Designing a minibinder for an XRE family transcriptional regulator

An exposed beta strand poses a double chemical problem: its backbone needs hydrogen-bond partners, while its greasy side chains need cover from water. The site on this target, an XRE family transcriptional regulator from Betaproteobacteria, is such a strand, flanked by helices and loops that mix nonpolar and charged residues.

Target sequence: MTSNPTAPPPELLRVVDAGALGPAIRARRRAQSLRIDDAASLSGVSVDLLSRLENGKGSVRLDKLLAVLDSLGLALVLGPKDHPTMQSVSRPGVEPAEQP

Starting binder, 90 residues: SSLVELFAKFGLGPLIVVELDDDDDDNGYYLFIADPNSAKNASPELKEALDATTKAATDLLKSGLKDPEAKKKNDEAFDKLVEVLQREAS

Structure prediction before any mutation:
Amino acid sequence: MTSNPTAPPPELLRVVDAGALGPAIRARRRAQSLRIDDAASLSGVSVDLLSRLENGKGSVRLDKLLAVLDSLGLALVLGPKDHPTMQSVSRPGVEPAEQP
Amino acid sequence: SSLVELFAKFGLGPLIVVELDDDDDDNGYYLFIADPNSAKNASPELKEALDATTKAATDLLKSGLKDPEAKKKNDEAFDKLVEVLQREAS
């Protein structure tokens, strides 16, 4: 790992571009009355990393994101794209009328 | 009912949905991130199902979506969560 900073995480793991994720993380931290430095310490990440994540800036490694989500008690659900309950998700969070 | 509709019925929003791209569409996932403390009238069984999917999803994500055993455990936990949501939504 130490020899190549770009090698390990798969490209599919750029979850910080999800729009609403950063504000949701910040809201959850504030709901627990945690200062950002305390939350970073509990999550095992730097304050700079947590700040970037909360503000939706840049990308964050998946393992760091997972540590933050765990420390804040957020639930994760991975739904297979081909599951019957996923049909509306696969078509849109995006309304068709907004497509060119 | 779709999963998004089921989550909404239990107040598990705001729901963050992220598409996790795999070059093989047959192996893809949507990641849902929810605040279980916002859930309305969440039964102990629903809370346990959410906790189980959280653990299974974490393990699968750490494997880069590639460990067949982690996929199996995740998909089983997901199916259980859907079952609980559908039963309790009625």

All structures and binding outcomes here are computed, and none is measured. Each design adds swaps to the template, the best binder so far.

1. If the binder carried D35Q + Q86H, would its binding get stronger? Prediction: No, it would stay about the same. Binder loop residue Asp35 forms a salt bridge with target Arg28 and touches Leu74. Glutamine keeps only a hydrogen bond to Arg28, which suggests that the charge is dispensable. Binder position 86 gives up a marginal contact.

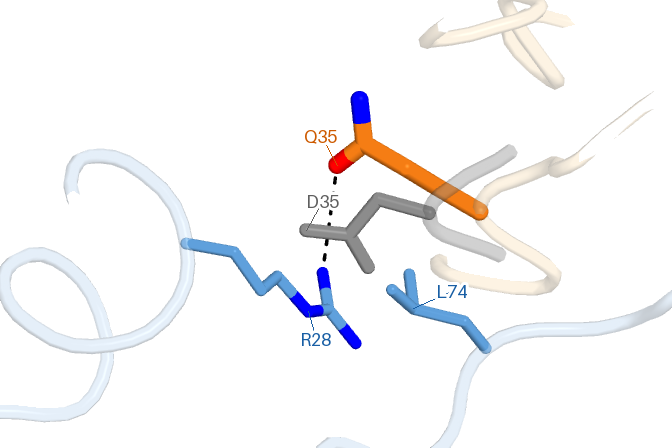
D35Q beside target Arg28 and Leu74, with the old side chain gray, the new one orange and target residues blue. These views use one predicted model apiece and draw its polar contacts as dashes; the text goes by what most predictions agree on, which may be fewer bonds.

2. Does Y30V + N37K weaken the interaction? Prediction: No, it is essentially unaffected. On the binder's second strand, Val30 loses tyrosine's reach to target Val89 and Ser90 but retains the backbone bond to Gly79 and the packing against Lys81 and Met86, which may suffice. Binder loop position 37 hardly engages the target either way.

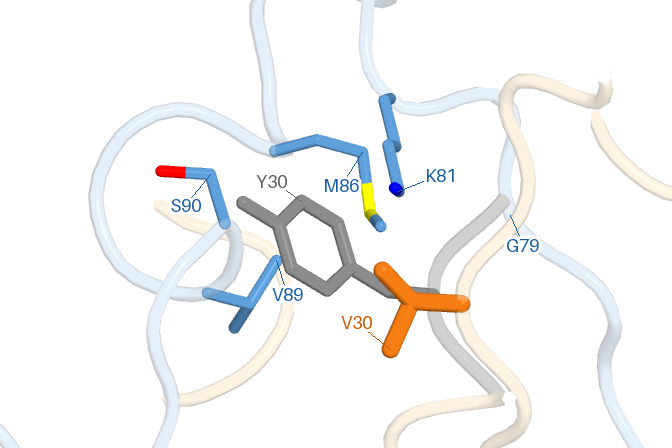
Y30V with target Gly79, Lys81, Met86, Val89 and Ser90.

3. Could you tell me whether A34V + T53S + L61P improves affinity? Prediction: Yes, affinity improves, and this design becomes the template. Binder Val34 adds packing to its backbone bond with target Ala75. In the binder's second helix, Ser53 still bonds to target Leu76 but leaves Val77, while Pro61 trades target Leu78 for Asp63 and stays against Leu62 and Leu66. Those two leucines also gain contacts from binder Leu20 and Leu31, respectively. Closer nonpolar packing may explain the gain, though no swap is isolated.

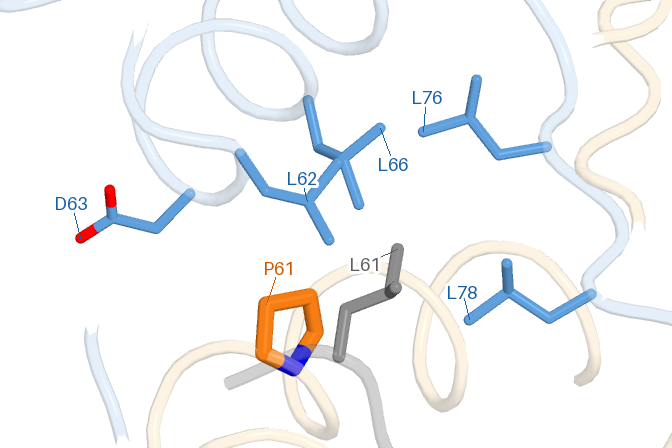
L61P with target Leu62, Asp63, Leu66 and Leu78.

4. Should E19Y + D35H + L65K be avoided? Prediction: Yes, binding drops. On the binder's first strand, Tyr19 forfeits glutamate's salt bridges to target Lys81 and Arg91, and binder His35 replaces the bridge to target Arg28 with a hydrogen bond. New backbone bonds, from Tyr19 to target Val16 and from binder Lys65 to target Glu11, apparently cannot offset the lost charge pairing.

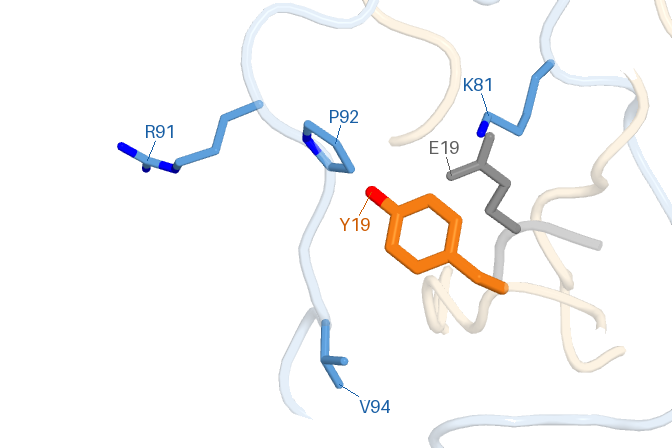
E19Y with target Lys81 and Arg91.

5. Is L31R + D35Q likely to make the binder stickier? Prediction: No, likely less sticky. Binder Leu31 nestles among target Leu66, Leu76 and Leu78. With arginine there the pose shifts: Arg31 meets target Gly79, Lys81 and Met86, and binder Gln35 bonds to target Ala75 instead of Arg28. Since design 1 tolerates D35Q, the likelier cause is a charge that the leucine cluster cannot accommodate.

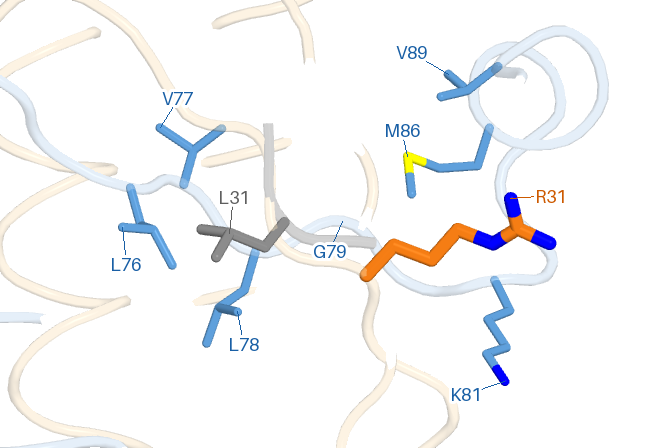
L31R with target Leu76, Leu78, Gly79, Lys81 and Met86.

6. If the binder carried P61Y + F78M, would binding strengthen? Prediction: No, it would weaken instead. Binder Tyr61 keeps proline's partners and adds a hydrogen bond to target Asp63. Met78, in the binder's third helix, loses phenylalanine's contacts with target Val77 and Pro80. Binder Leu31 also leaves target Leu66, so the bulky tyrosine may disturb nearby packing, but either swap could contribute.

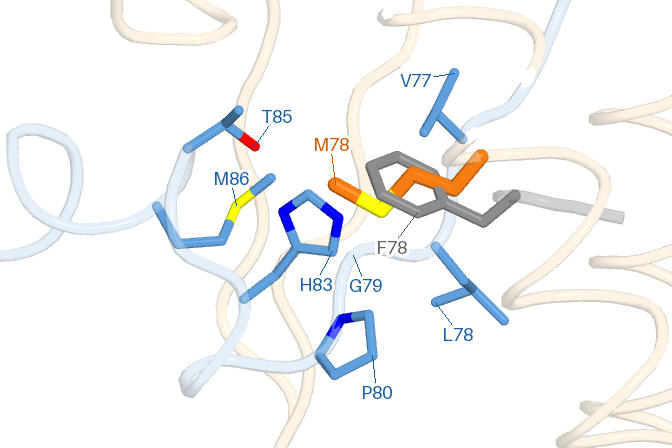
F78M with target Val77, Gly79, Pro80, His83 and Met86.

7. Does Y29T + D35E + L81R weaken the interaction? Prediction: Yes, severely, and no reliable bound arrangement emerges. In the template, binder Tyr29 covers target Leu78 through Pro80, binder Asp35 pairs with target Arg28, and binder Leu81 rests on target Val77. Removing a ring and placing a charge against valine could both hurt, but there are no trustworthy new contacts to check.

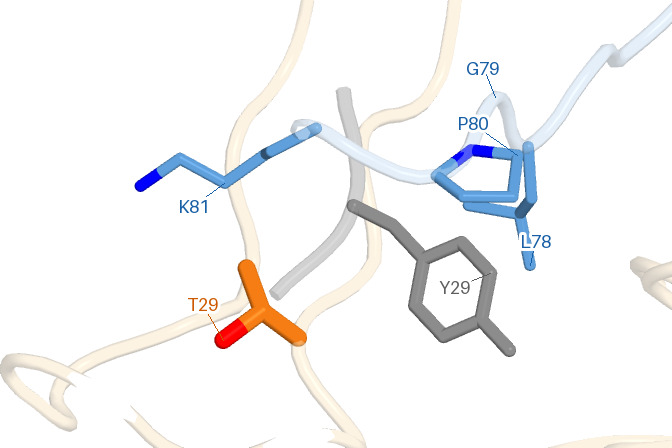
Y29T laid onto the template's pose, with target Leu78, Gly79, Pro80 and Lys81.

8. Can you say whether S1A + E19D improves affinity? Prediction: No, affinity is steady. The binder's shorter Asp19 keeps the salt bridge to target Lys81 and loses the one to Arg91, so the first may be enough. Binder residue 1 only grazes target Thr85 in either form.

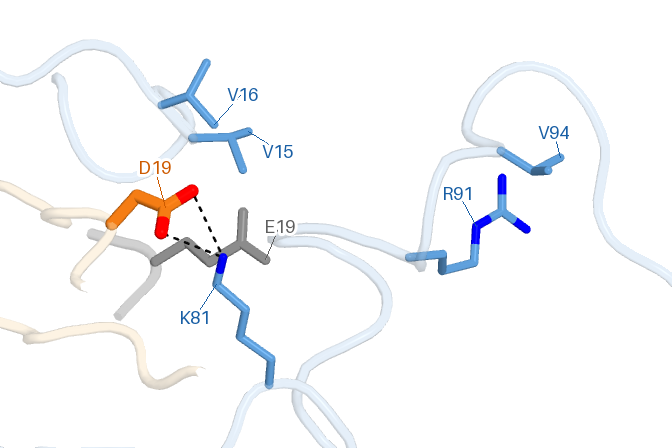
E19D with target Val16, Lys81 and Arg91.

9. Should I16V + L20I be avoided? Prediction: No, it boosts binding, and this design becomes the template. On the binder's first strand, Val16 keeps target Ala20 and releases Leu21, while Ile20 keeps target Leu62 and exchanges Leu78 for Leu13. Binder Leu65 now also settles against target Leu62. Both swaps preserve nonpolar character, so a better fit is plausible, with the credit undivided.

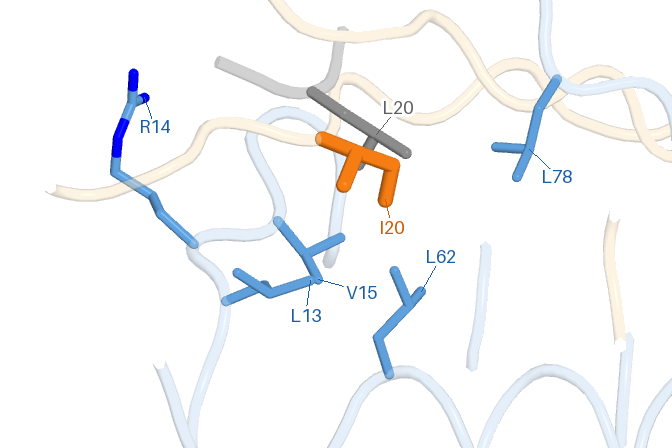
L20I with target Leu13, Leu62 and Leu78.

10. Is Y30A + V34A + D35I likely to make the binder stickier? Prediction: No, likely far less sticky. Binder Ala30 and Ala34 keep their backbone bonds but shed the packing on target Lys81, Met86, Val89 and Ala75. Binder Ile35 touches target Leu74 and offers Arg28 no polar partner. Strand pairing seems insufficient without side-chain support.

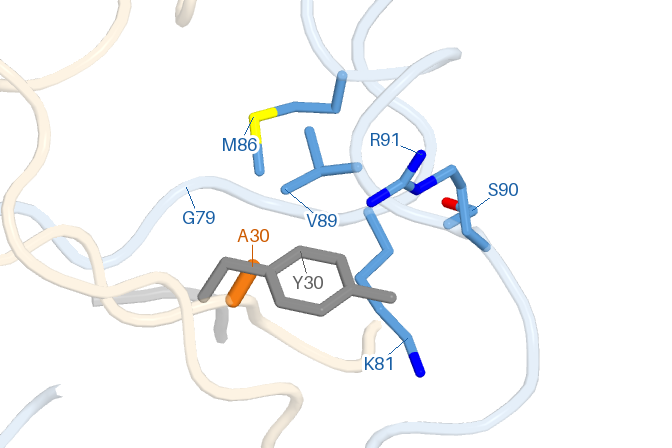
Y30A with target Gly79, Lys81, Met86 and Val89.

11. If the binder carried V18I + D23P, would it bind more strongly? Prediction: No, binding would stay about level. First-strand Ile18 holds target Leu21 but loses Val15, and Pro23, in a binder loop, merely brushes target Leu13. This edge appears to tolerate small changes in nonpolar shape.

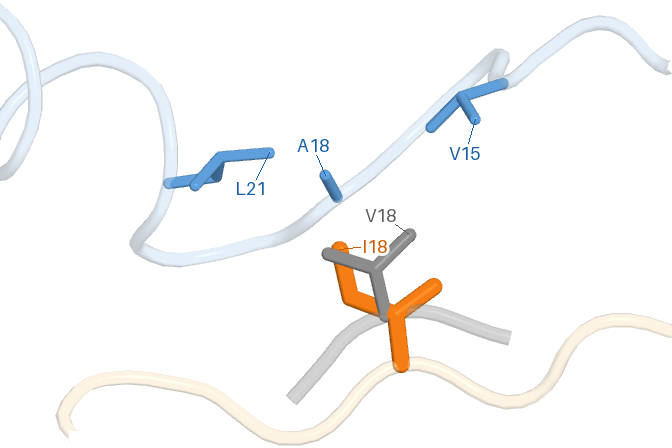
V18I with target Val15, Ala18 and Leu21.

12. Does Y30S + S53F weaken the interaction? Prediction: Yes, greatly. Binder Ser30 retains only its backbone bond to target Gly79. Binder Phe53 lies against target Val77 and Leu78, but both it and neighbouring Thr54 lose their hydrogen bonds to target Leu76. Too little side chain at 30 and too much at 53 may each contribute.

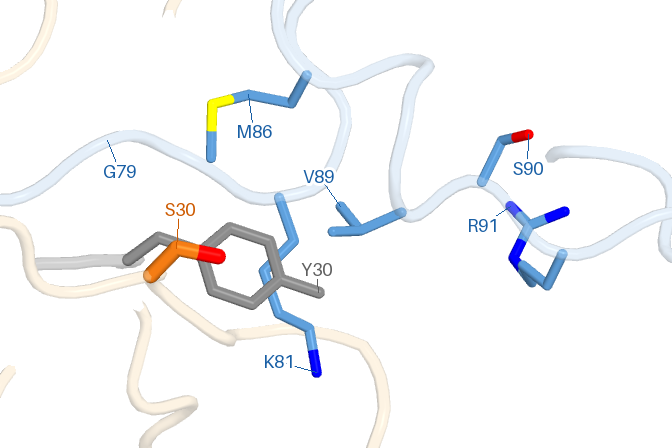
Y30S with target Gly79, Lys81, Met86 and Val89.

13. Would you tell me whether L3E + P36T improves affinity? Prediction: No, affinity drops sharply. In the binder's first helix, Glu3 still contacts target Thr85 but loses the bond between their backbones. Binder Thr36 gives up proline's packing on target Leu74 and Ala75 for hydrogen bonds to Gly73. Losing the rigid ring may loosen the loop, although the swaps cannot be separated.

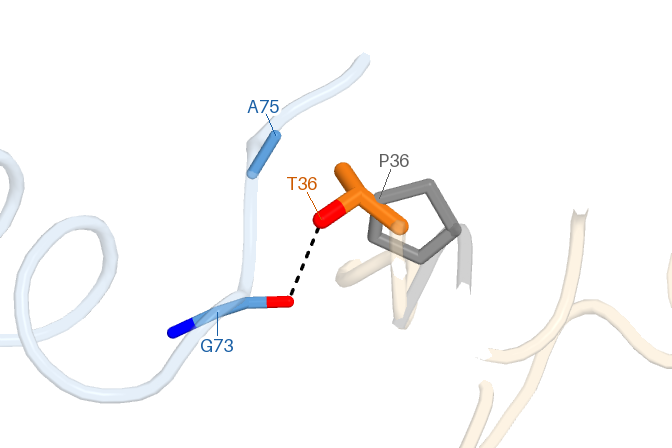
P36T with target Gly73 and Ala75, the old binder laid onto the new pose.

14. Should I20K + D21E be avoided? Prediction: Yes, binding falls. Binder Lys20 touches target Leu13 but no longer Leu62. In the adjoining loop, Glu21 keeps the salt bridge to target Arg14 and adds a backbone bond there, yet loses the bridge to Lys81. Lysine probably suits a berth between leucines poorly, and the lost bridge may add to the cost.

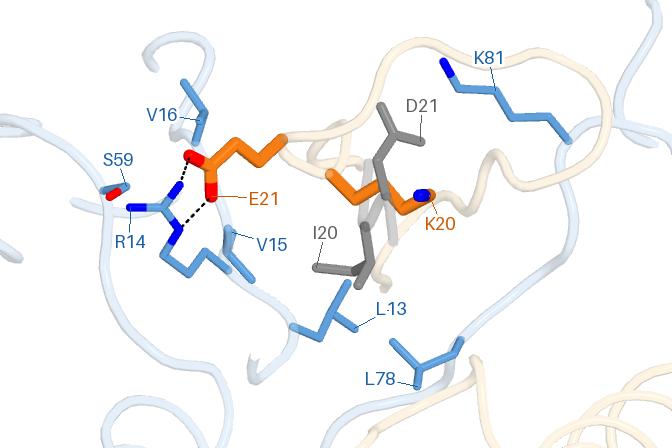
I20K + D21E with target Leu13, Arg14, Val16 and Lys81.

15. Is L15A + L31I + L65I likely to make the binder stickier? Prediction: No, likely less sticky. Binder Ile31 keeps target Leu76 and gains Val15 but abandons Leu66 and Leu78. Binder Ile65 moves from target Leu62 to Leu13, and binder Ala15 loses only a faint contact. Leucine and isoleucine are similarly greasy, so the position of the branch may matter.

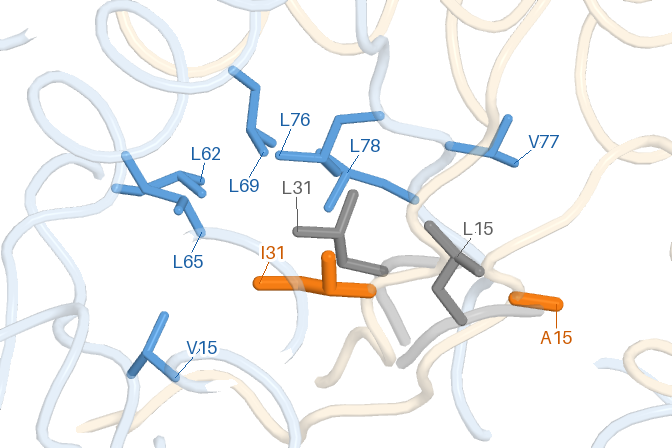
L31I + L15A with target Val15, Leu62, Leu76 and Leu78.

16. If the binder carried P36R + K62N, would binding get stronger? Prediction: No, it would become much weaker. Binder Arg36 touches target Gly73 and Ala75 but loses Leu74, while binder position 62 remains peripheral. Binder Ile20, Ala57 and Pro61 also lose contacts. Together with design 13, this points to a role for the loop's proline, without isolating it.

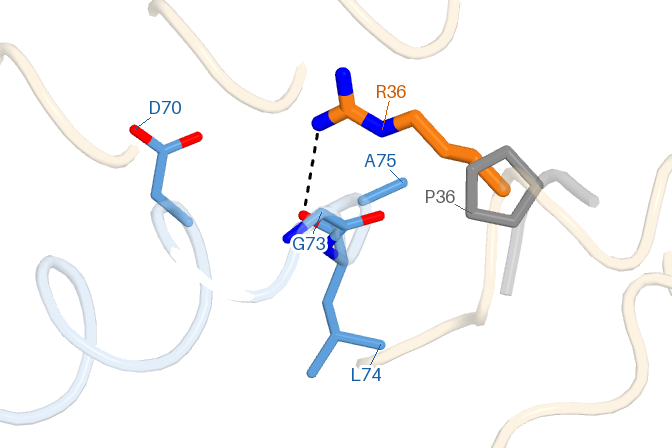
P36R with target Gly73, Leu74 and Ala75.

17. Does F78T + Q86E weaken the interaction? Prediction: No, it is essentially unchanged. Binder Thr78 exchanges broad packing on target Val77, Gly79, Pro80, His83 and Met86 for a hydrogen bond to the backbone of target Leu78. Binder Glu86 only skims target Thr85, as glutamine does. The contacts do not readily explain why losing the ring costs so little.

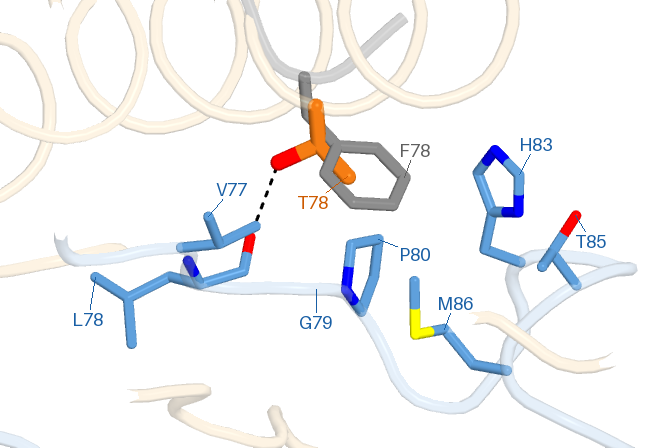
F78T with target Val77, Leu78, Pro80, His83 and Met86.

The best binder overall is design 9, carrying I16V + L20I + A34V + T53S + L61P. It is predicted to bind far better than the start, with a confidently modelled interface.

Final sequence: SSLVELFAKFGLGPLVVVEIDDDDDDNGYYLFIVDPNSAKNASPELKEALDASTKAATDLPKSGLKDPEAKKKNDEAFDKLVEVLQREAS

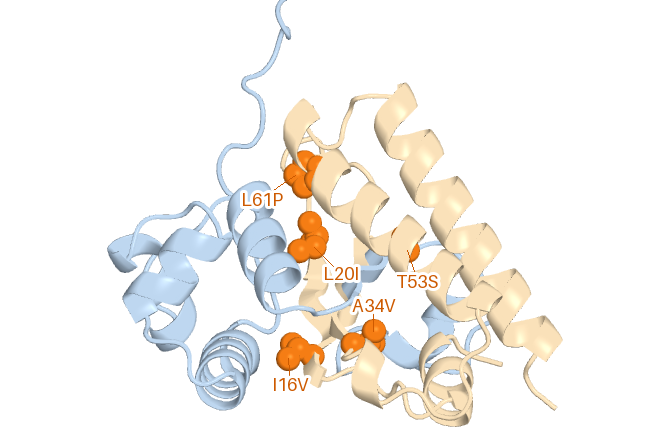
The final complex, with the target pale blue, the binder pale orange and side chains that differ from the start as orange spheres.

What does this target want? The predictions favor a binder strand whose backbone, at positions 30, 32 and 34, pairs with target Gly79, Val77 and Ala75, reinforced by nonpolar side chains. On the binder, that means tyrosine or valine at 30, leucine at 31 and valine at 34, with Tyr29, Ile33 and Pro36 retained. Around this strand, the favored binder combines Val16, Ile20, Pro61 and Leu81 with a small hydroxyl side chain at 53. It also carries acids at 19 and 21 facing target Lys81 and Arg14, and a polar partner at 35 for target Arg28.

The predictions disfavor designs with positive charges at the binder's nonpolar positions 20, 31 or 81, tiny residues at 30, bulky rings at 53 or 61, or a replacement for Pro36. Because every swap comes with others, these preferences are inferences from combinations.